# Antibody mutations at the surface of a 2Fe-2S protein

The target is the 2Fe-2S iron-sulfur cluster binding domain-containing protein from Gloeobacterales.

Target sequence, possibly one domain of the protein: MTTYTIQLVLPAGTKEIQCESDEYILDAALKNRIKLPYSCKAGVCGTCTAHLEKGTVNQDEQEILDEDEIASGSVQLCVAYPTDNCVIRSHARV

Starting antibody Fv, with VH and VL each numbered sequentially: VH: EVQLVESGGGLVQPGGSLRLSCAASGFTLSDYFMHWVRQAPGKGLEWVASILAYVGYTSYADSVKGRFTISADTSKNTAYLQMNSLRAEDTAVYYCARADFLYSGGIWSESFAYWGQGTLVTVSS VL: DIQMTQSPSSLSASVGDRVTITCRASQSIIDYLAWYQQKPGKAPKLLIYSASSLLSGVPSRFSGSRSGTDFTLTISSLQPEDFATYYCQQTLDDDFTFGQGTKVEIK

A model of the two together, with the target as the first chain:
Amino acid sequence: MTTYTIQLVLPAGTKEIQCESDEYILDAALKNRIKLPYSCKAGVCGTCTAHLEKGTVNQDEQEILDEDEIASGSVQLCVAYPTDNCVIRSHARV
Amino acid sequence: EVQLVESGGGLVQPGGSLRLSCAASGFTLSDYFMHWVRQAPGKGLEWVASILAYVGYTSYADSVKGRFTISADTSKNTAYLQMNSLRAEDTAVYYCARADFLYSGGIWSESFAYWGQGTLVTVSS
Amino acid sequence: DIQMTQSPSSLSASVGDRVTITCRASQSIIDYLAWYQQKPGKAPKLLIYSASSLLSGVPSRFSGSRSGTDFTLTISSLQPEDFATYYCQQTLDDDFTFGQGTKVEIK
């Protein structure tokens, strides 16, 4: 299991967290008292959608983003595991 | 229908302890940020503590940190506020609230959309 | 700490009056501000979120606006059921600071 550094670019400023390779990015943020939007936590509602500016994730469990959206950097944080250090812009929707 | 019912308030001496309960119905409590907010007689609202049981998140106001403990029992769909070392300034109506993330204008704001009717705690000799 | 300064602390008004309540944040909170109404002996009720968005079921006479760190709640034509205390709340950080409240009373 590998720990990655996640930079969260939020409306109020940038925060940095550590996230395990087997941990959802949303859960890691919440454990670090960084509140991100969510609803279903299952990758089906879109509430947890953010933009991946750098890095890579595994979000195989997500069900609402098409290939173009994923290629453009859309990520469902509630079902995304980091596979590299990431920079993620939260509270921005496409 | 979302409902929150507080209980456990009463009269207690300074230095005493009390446990408040917030029984939730119509939703799964552990999935939402739950808050305790208090209001001293004739005064304004003061946030006290928060919990997100799903990830074990807790947070406290400085005025209660080290004395109060927020917790939840997911099998009972209930949040608790354990209040120890009570002081006269802790006298208040204690509300529990469920926060929702509400979207508008490019932001998701955490807003206290549902409140219980409160339970009165009086700390007096 | 984000401080929320509400003014006035109280006001007297008649039914039909236009009422304006202000709330100033000690630093930028963008639109992370909510307004609540509280009647005596009752829990607060959410009226406005994200500075200007009315919660479903809230009458259209209520409106909210922002200019920088100054936020305004307006009741365009006061009704008998609007006599209450109103609170702003910042929702940007974990401290959820409330304003001190504005009591709206019958003149």

Every structure here is predicted, and every verdict on binding is computed from those structures rather than measured.

## CDR-H2 and target Tyr38

Problem: What does VH L52Y do to the starting design, the first template?

Solution: The variant ranks worse and is dropped. Like leucine, VH Tyr52 lies against target Leu30 and Tyr38, and it adds a hydrogen bond to Lys41. However, VH Tyr54 loses its hydrogen bond to target Asp27 and its packing against Lys41, suggesting that the larger ring crowds its neighbour.

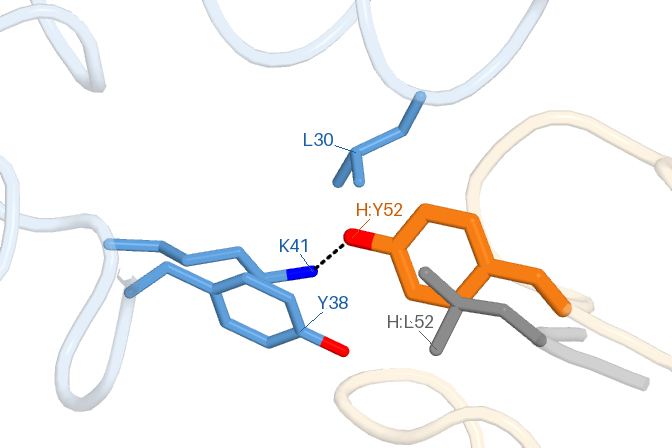
VH L52Y is shown with the old side chain in gray, the new one in orange, and target Leu30, Tyr38 and Lys41 in blue. Only one of the repeated predictions is pictured each time, with dashes for its possible hydrogen bonds; the description keeps to bonds found in a majority of the models.

Problem: How does VH L52D fare at the same position?

Solution: It ranks better and becomes the template. VH Asp52 gives up target Leu30 but hydrogen-bonds to Tyr38, while VH Asp31 loses its backbone bond to that tyrosine. New contacts link VH Ser30 to target Lys41, VH Asp31 to Ser39, and VH Phe101 to Thr47. A short hydrogen-bond acceptor seems to suit this spot.

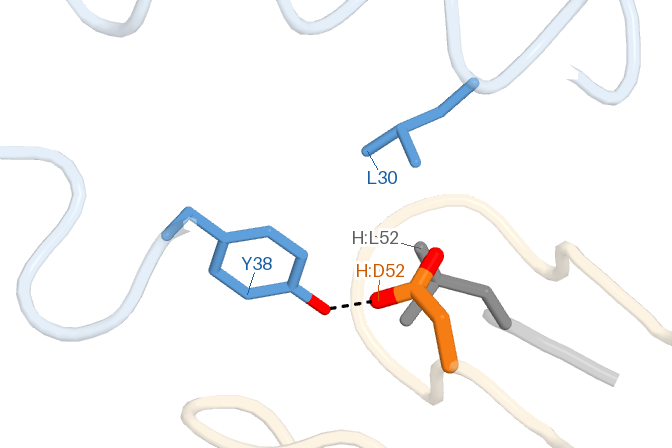
VH L52D sits beside target Leu30 and Tyr38.

## CDR-H3 and target Arg93

Problem: What follows from VH Y103D?

Solution: The mutation is predicted to be tolerated, ranking about level, so the template stays. A salt bridge replaces the ring's packing against target Arg93. VH Gly106 and Trp108 also pick up that arginine, and VH Ile107 meets target Ala92. These gains may only offset the lost aromatic contact.

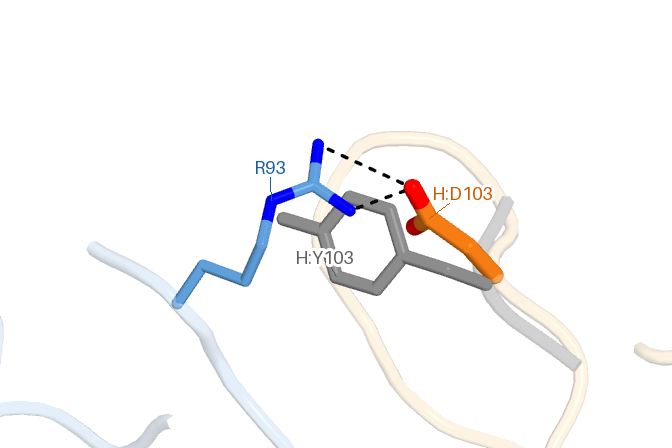
VH Y103D faces target Arg93.

Problem: And the opposite charge, VH Y103R?

Solution: The modelled interaction gets weaker, and tyrosine is retained. The new arginine lies close to target Arg93, so charge repulsion is a likely cause. VH Phe101 also loses target Thr47, and VH Trp108 loses its hydrogen bond to the backbone of target Thr49.

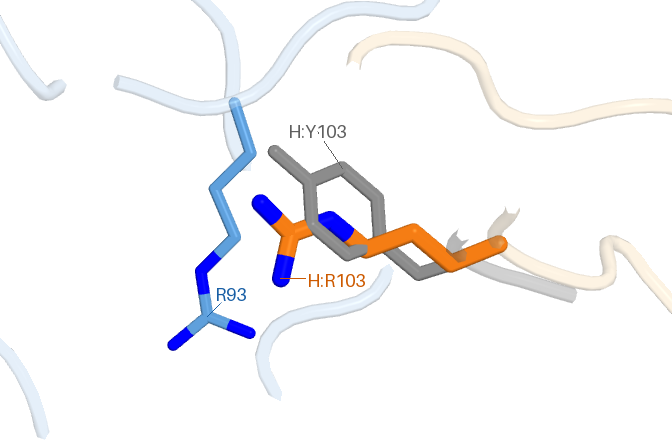
VH Y103R is drawn with target Arg93.

## The loops around target Arg33, Lys35 and Pro37

Problem: How does VH T58Y+A113L compare with the template?

Solution: The pair ranks better and is carried forward. VH Tyr58 rests against target Arg33, where threonine makes hydrogen bonds, while VH position 113 has no lasting target contact in either form. Packing grows nearby, with VH Phe33, Val55 and Tyr57 reaching target Leu30, Asp27 and Ile34, respectively. That may explain the gain, but neither mutation is tested alone.

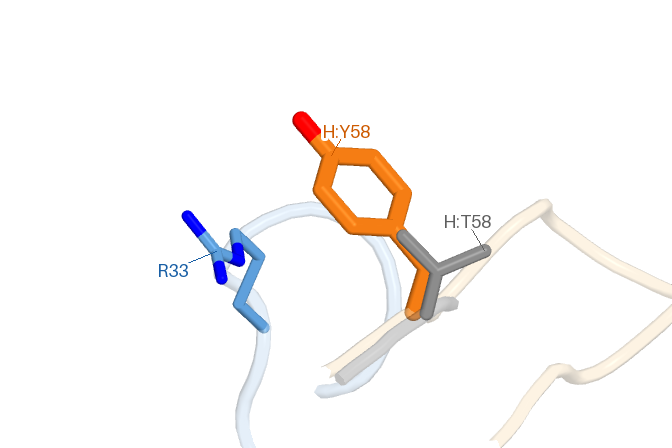
VH T58Y lies next to target Arg33.

Problem: What happens with VH F101W?

Solution: The modelled interaction gets stronger, and this variant takes over as template. Tryptophan preserves the phenylalanine's contacts with target Lys35, Pro37 and Thr47 and extends to His91. Its larger ring system probably covers this patch more fully.

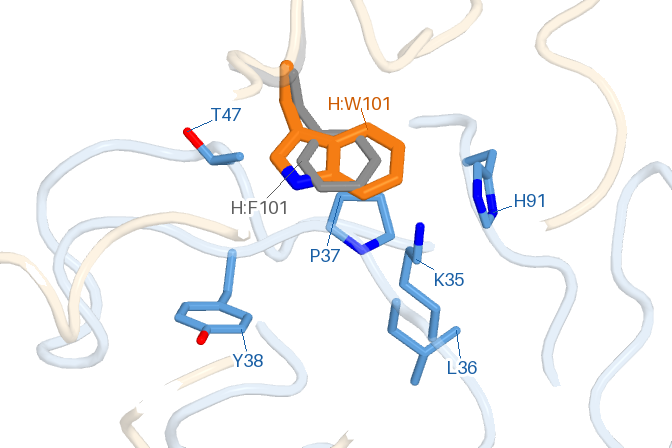
VH F101W appears among target Lys35, Pro37, Thr47 and His91.

Problem: Where does VH V55L+W108Q with VL D94W rank?

Solution: It ranks far worse and is discarded. VH Gln108 still touches target Pro37 and bonds to the Thr47 backbone, but lacks the tryptophan's packing against Gly46, Thr47 and His91. VH Leu55 loses target Lys31, VH Tyr103 loses target Arg93, and VL Trp94 trades a salt bridge with target Lys35 for packing. The missing ring at VH 108 is a plausible cause, though the mutations cannot be separated.

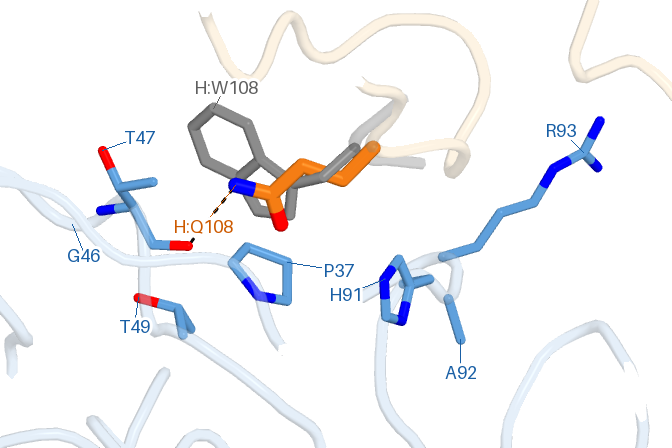
VH W108Q is shown near target Pro37, Gly46, Thr47 and His91.

Problem: What comes of the aromatic exchanges VH Y57F+W101F+W108Y?

Solution: Together they are predicted to be damaging, so the template stands. VH Phe57 loses target Ile34, and VH Phe101 loses target Thr47 and His91. VH Tyr108 keeps most of the tryptophan's contacts, with a hydrogen bond to the backbone of target Gly46 replacing packing there. Aromatic character alone appears insufficient when the side chains cover less surface.

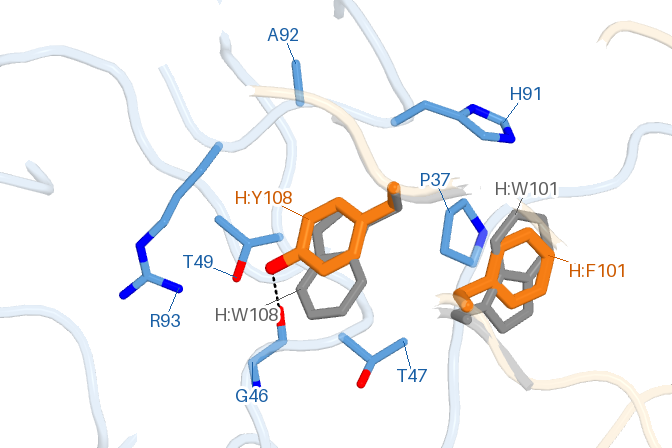
VH W108Y and W101F are drawn with target Pro37, Gly46, Thr47 and His91.

Problem: How does VH W101F+L102Y+Y103F turn out?

Solution: This variant ranks worse and is set aside. VH Phe101 retains target Pro37 and Thr47 but loses Lys35 and His91. VH Phe103 still leans on target Arg93, and VH 102 has no stable partner before or after. Although VH Tyr57 gains target Leu30, the result fits the earlier preference for tryptophan at VH 101.

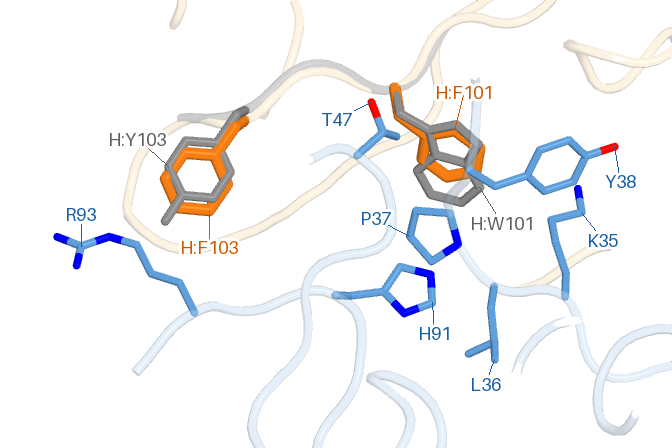
VH W101F and Y103F appear with target Lys35, Pro37, Thr47, His91 and Arg93.

Problem: What is the effect of VH S111V+F112L with VL T91S?

Solution: The combination is predicted to be advantageous and joins the template. None of these positions holds a persistent target contact, before or after. Yet VH Trp101 gains target Leu36, and VH Trp108 regains its bond to the target Thr49 backbone, even as VL Asp94 loses its salt bridge to target Lys35. The effect may be indirect, through the positioning of CDR-H3.

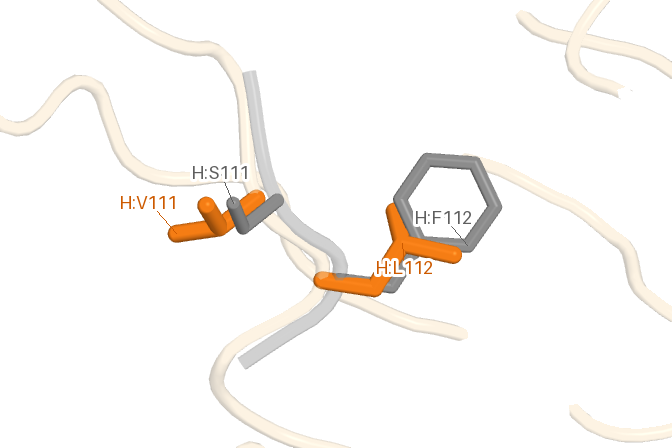
VH S111V and F112L are shown with no target residue near enough to draw.

Problem: How does the template respond to VH W101K?

Solution: The modelled interaction gets much weaker, so tryptophan stays. Its rings span target Lys35, Leu36, Pro37, Thr47 and His91, whereas the lysine variant cannot be placed reliably on the target. Losing that broad surface and adding positive charge near target Lys35 could both contribute, but there are no dependable contacts to check.

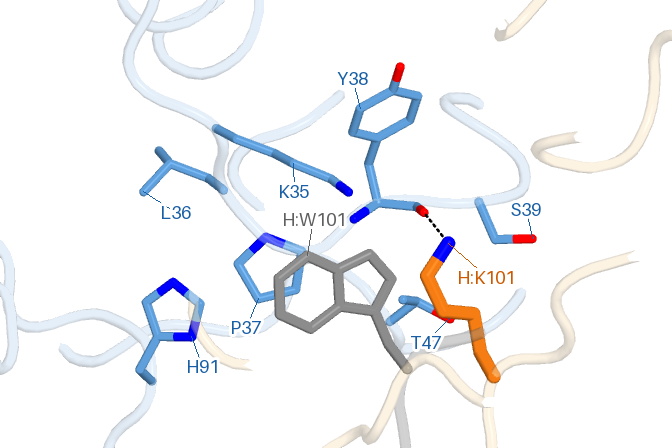
VH W101K is drawn with target Lys35, Leu36, Pro37, Thr47 and His91.

Problem: What about VH Y57L with VL L92S?

Solution: The variant ranks far worse and is not kept. VH Leu57 holds target Arg33 and Lys35 but loses Ile34. VL Ser92 only grazes target Pro11 and Ala12, against which leucine packs. VH Phe33, Val55 and Glu110 also shed packing contacts, so the smaller side chains may loosen the fit beyond their own sites.

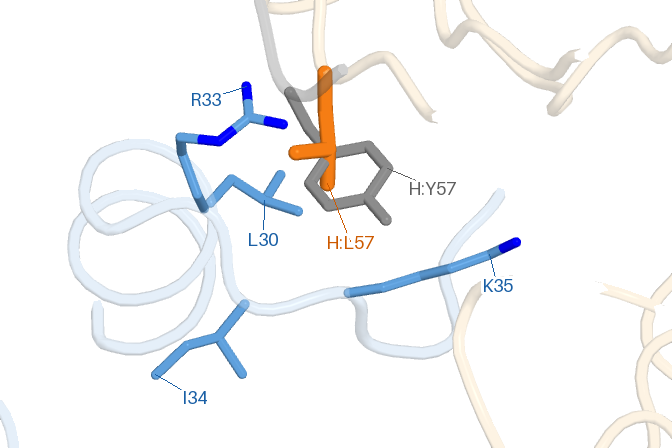
VH Y57L lies near target Leu30, Arg33, Ile34 and Lys35.

## The loops along target Lys35 to Lys41

Problem: What does one extra methylene, VH D52E, do?

Solution: It is predicted to be highly damaging, and aspartate remains. Glutamate keeps both the hydrogen bond and the packing with target Tyr38, but VH Tyr54 loses target Asp27, and VH Asp31 loses target Ser39. As with tyrosine at this position, a longer side chain seems to disturb its neighbours.

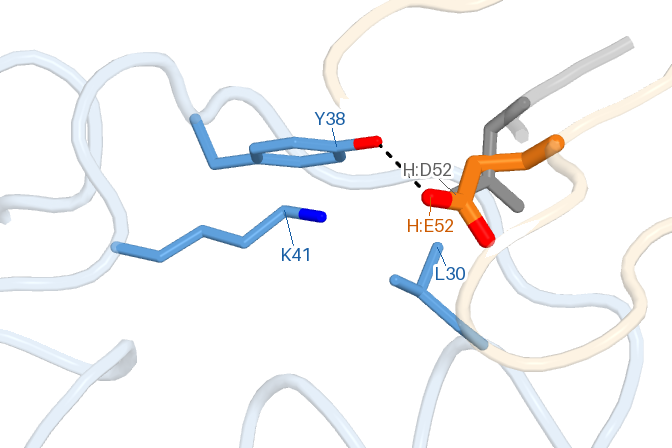
VH D52E is shown beside target Leu30, Tyr38 and Lys41.

Problem: How does VH D31Y+F33R+D52S fare?

Solution: It ranks far worse, leaving the template unchanged. No reliable arrangement of the complex emerges, so the new contacts are unknown. The mutations remove the VH Asp31 carboxylate that pairs with target Lys41, the VH Phe33 ring that covers target Leu30, Lys35 and Tyr38, and the VH Asp52 carboxylate beside target Tyr38. Any of these losses could matter.

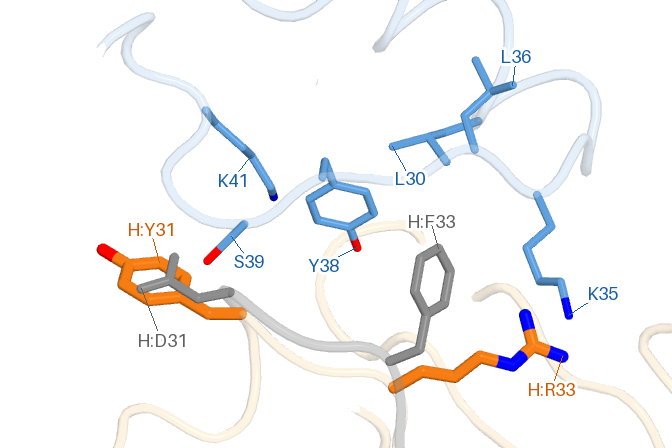
VH D31Y and F33R appear with target Leu30, Lys35, Tyr38, Ser39 and Lys41.

Problem: What results from VH S30N with VL I30F+D94M?

Solution: The modelled interaction becomes far weaker, and the variant is dropped. VH Asn30 keeps the backbone bond to target Lys41, and VL position 30 still only brushes target Pro11. VL Met94 adds packing against target Arg33 and Ile34 and a backbone bond to Lys35. Elsewhere, VH Asp31, Tyr54 and Trp108 lose target Ser39, Tyr38 and Gly46, respectively. These mixed changes do not readily explain so large a decline.

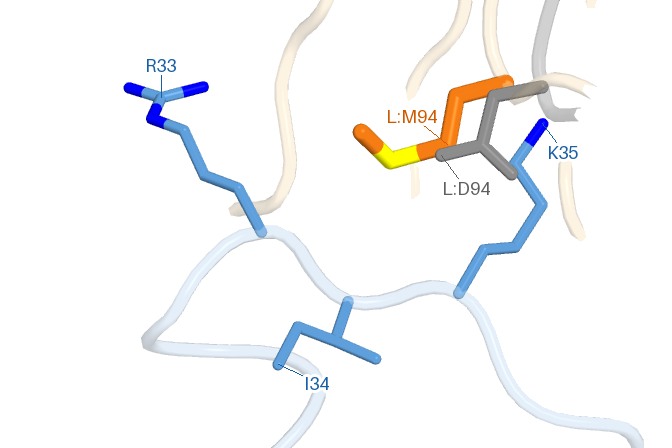
VL D94M faces target Arg33, Ile34 and Lys35.

Problem: Where does VH Y32Q+F33S stand?

Solution: The pair ranks far worse, so the template holds. VH position 32 makes only glancing contact either way, but VH Ser33 loses all of the phenylalanine's packing against target Leu30, Lys35 and Tyr38. VH Asp31, Val55 and Tyr58 lose packing too. Removing the ring at VH 33 is the likelier cause, although no variant isolates it.

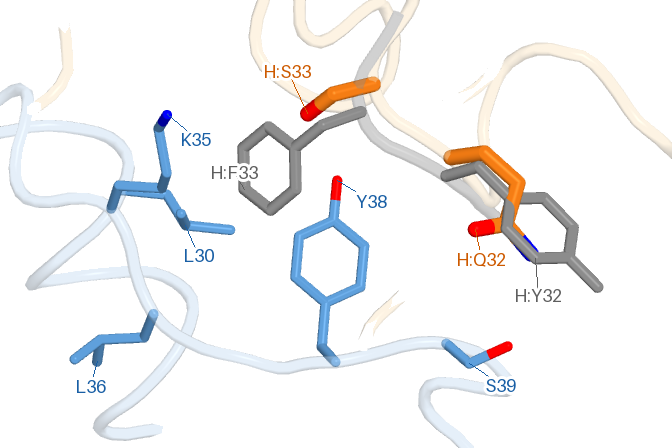
VH F33S and Y32Q are shown with target Leu30, Lys35, Tyr38 and Ser39.

## The whole interface

The best design carries VH L52D+T58Y+F101W+S111V+F112L+A113L and VL T91S. It ranks far better than the start, and its interface is predicted with confidence.

Its sequence: VH: EVQLVESGGGLVQPGGSLRLSCAASGFTLSDYFMHWVRQAPGKGLEWVASIDAYVGYYSYADSVKGRFTISADTSKNTAYLQMNSLRAEDTAVYYCARADWLYSGGIWSEVLLYWGQGTLVTVSS VL: DIQMTQSPSSLSASVGDRVTITCRASQSIIDYLAWYQQKPGKAPKLLIYSASSLLSGVPSRFSGSRSGTDFTLTISSLQPEDFATYYCQQSLDDDFTFGQGTKVEIK

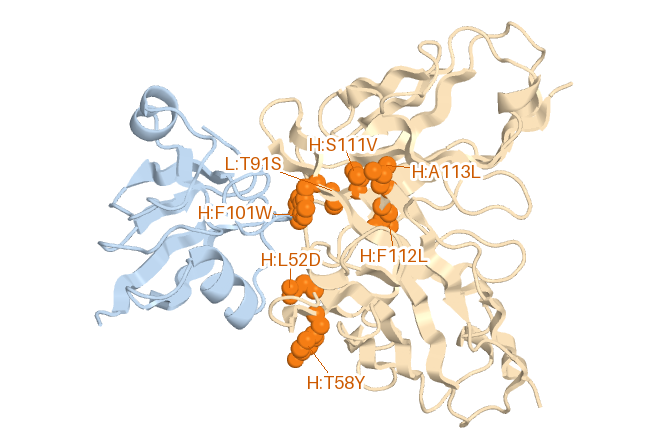
The final complex shows the target in pale blue, the binder in pale orange, and side chains that differ from the start as orange spheres.

The predictions favor broad aromatic coverage of this target. Tryptophans at VH 101 and 108 cover the patch around target Pro37, Thr47 and His91, while VH Phe33 and Tyr57 cover parts of the stretch from target Leu30 to Tyr38. At the edges, VH Tyr58 meets target Arg33, and hydrophobic VL Leu92 meets target Pro11 and Ala12. Among these, only VH Trp101 is supported by single mutations.

They also favor well-placed acidic groups: a short aspartate at VH 52 for target Tyr38, with room for VH Tyr54 to reach target Asp27. The best design retains salt bridges from VH Asp31 to target Lys41 and from VH Glu110 to target Lys35, though neither is tested alone. VH 103 accepts tyrosine or aspartate, and positions without direct contact are worth varying.

The predictions argue against longer side chains at VH 52, positive charge at VH 101 or 103, and combinations that shrink the main aromatic residues. A new contact is best judged together with what the rest of the interface loses.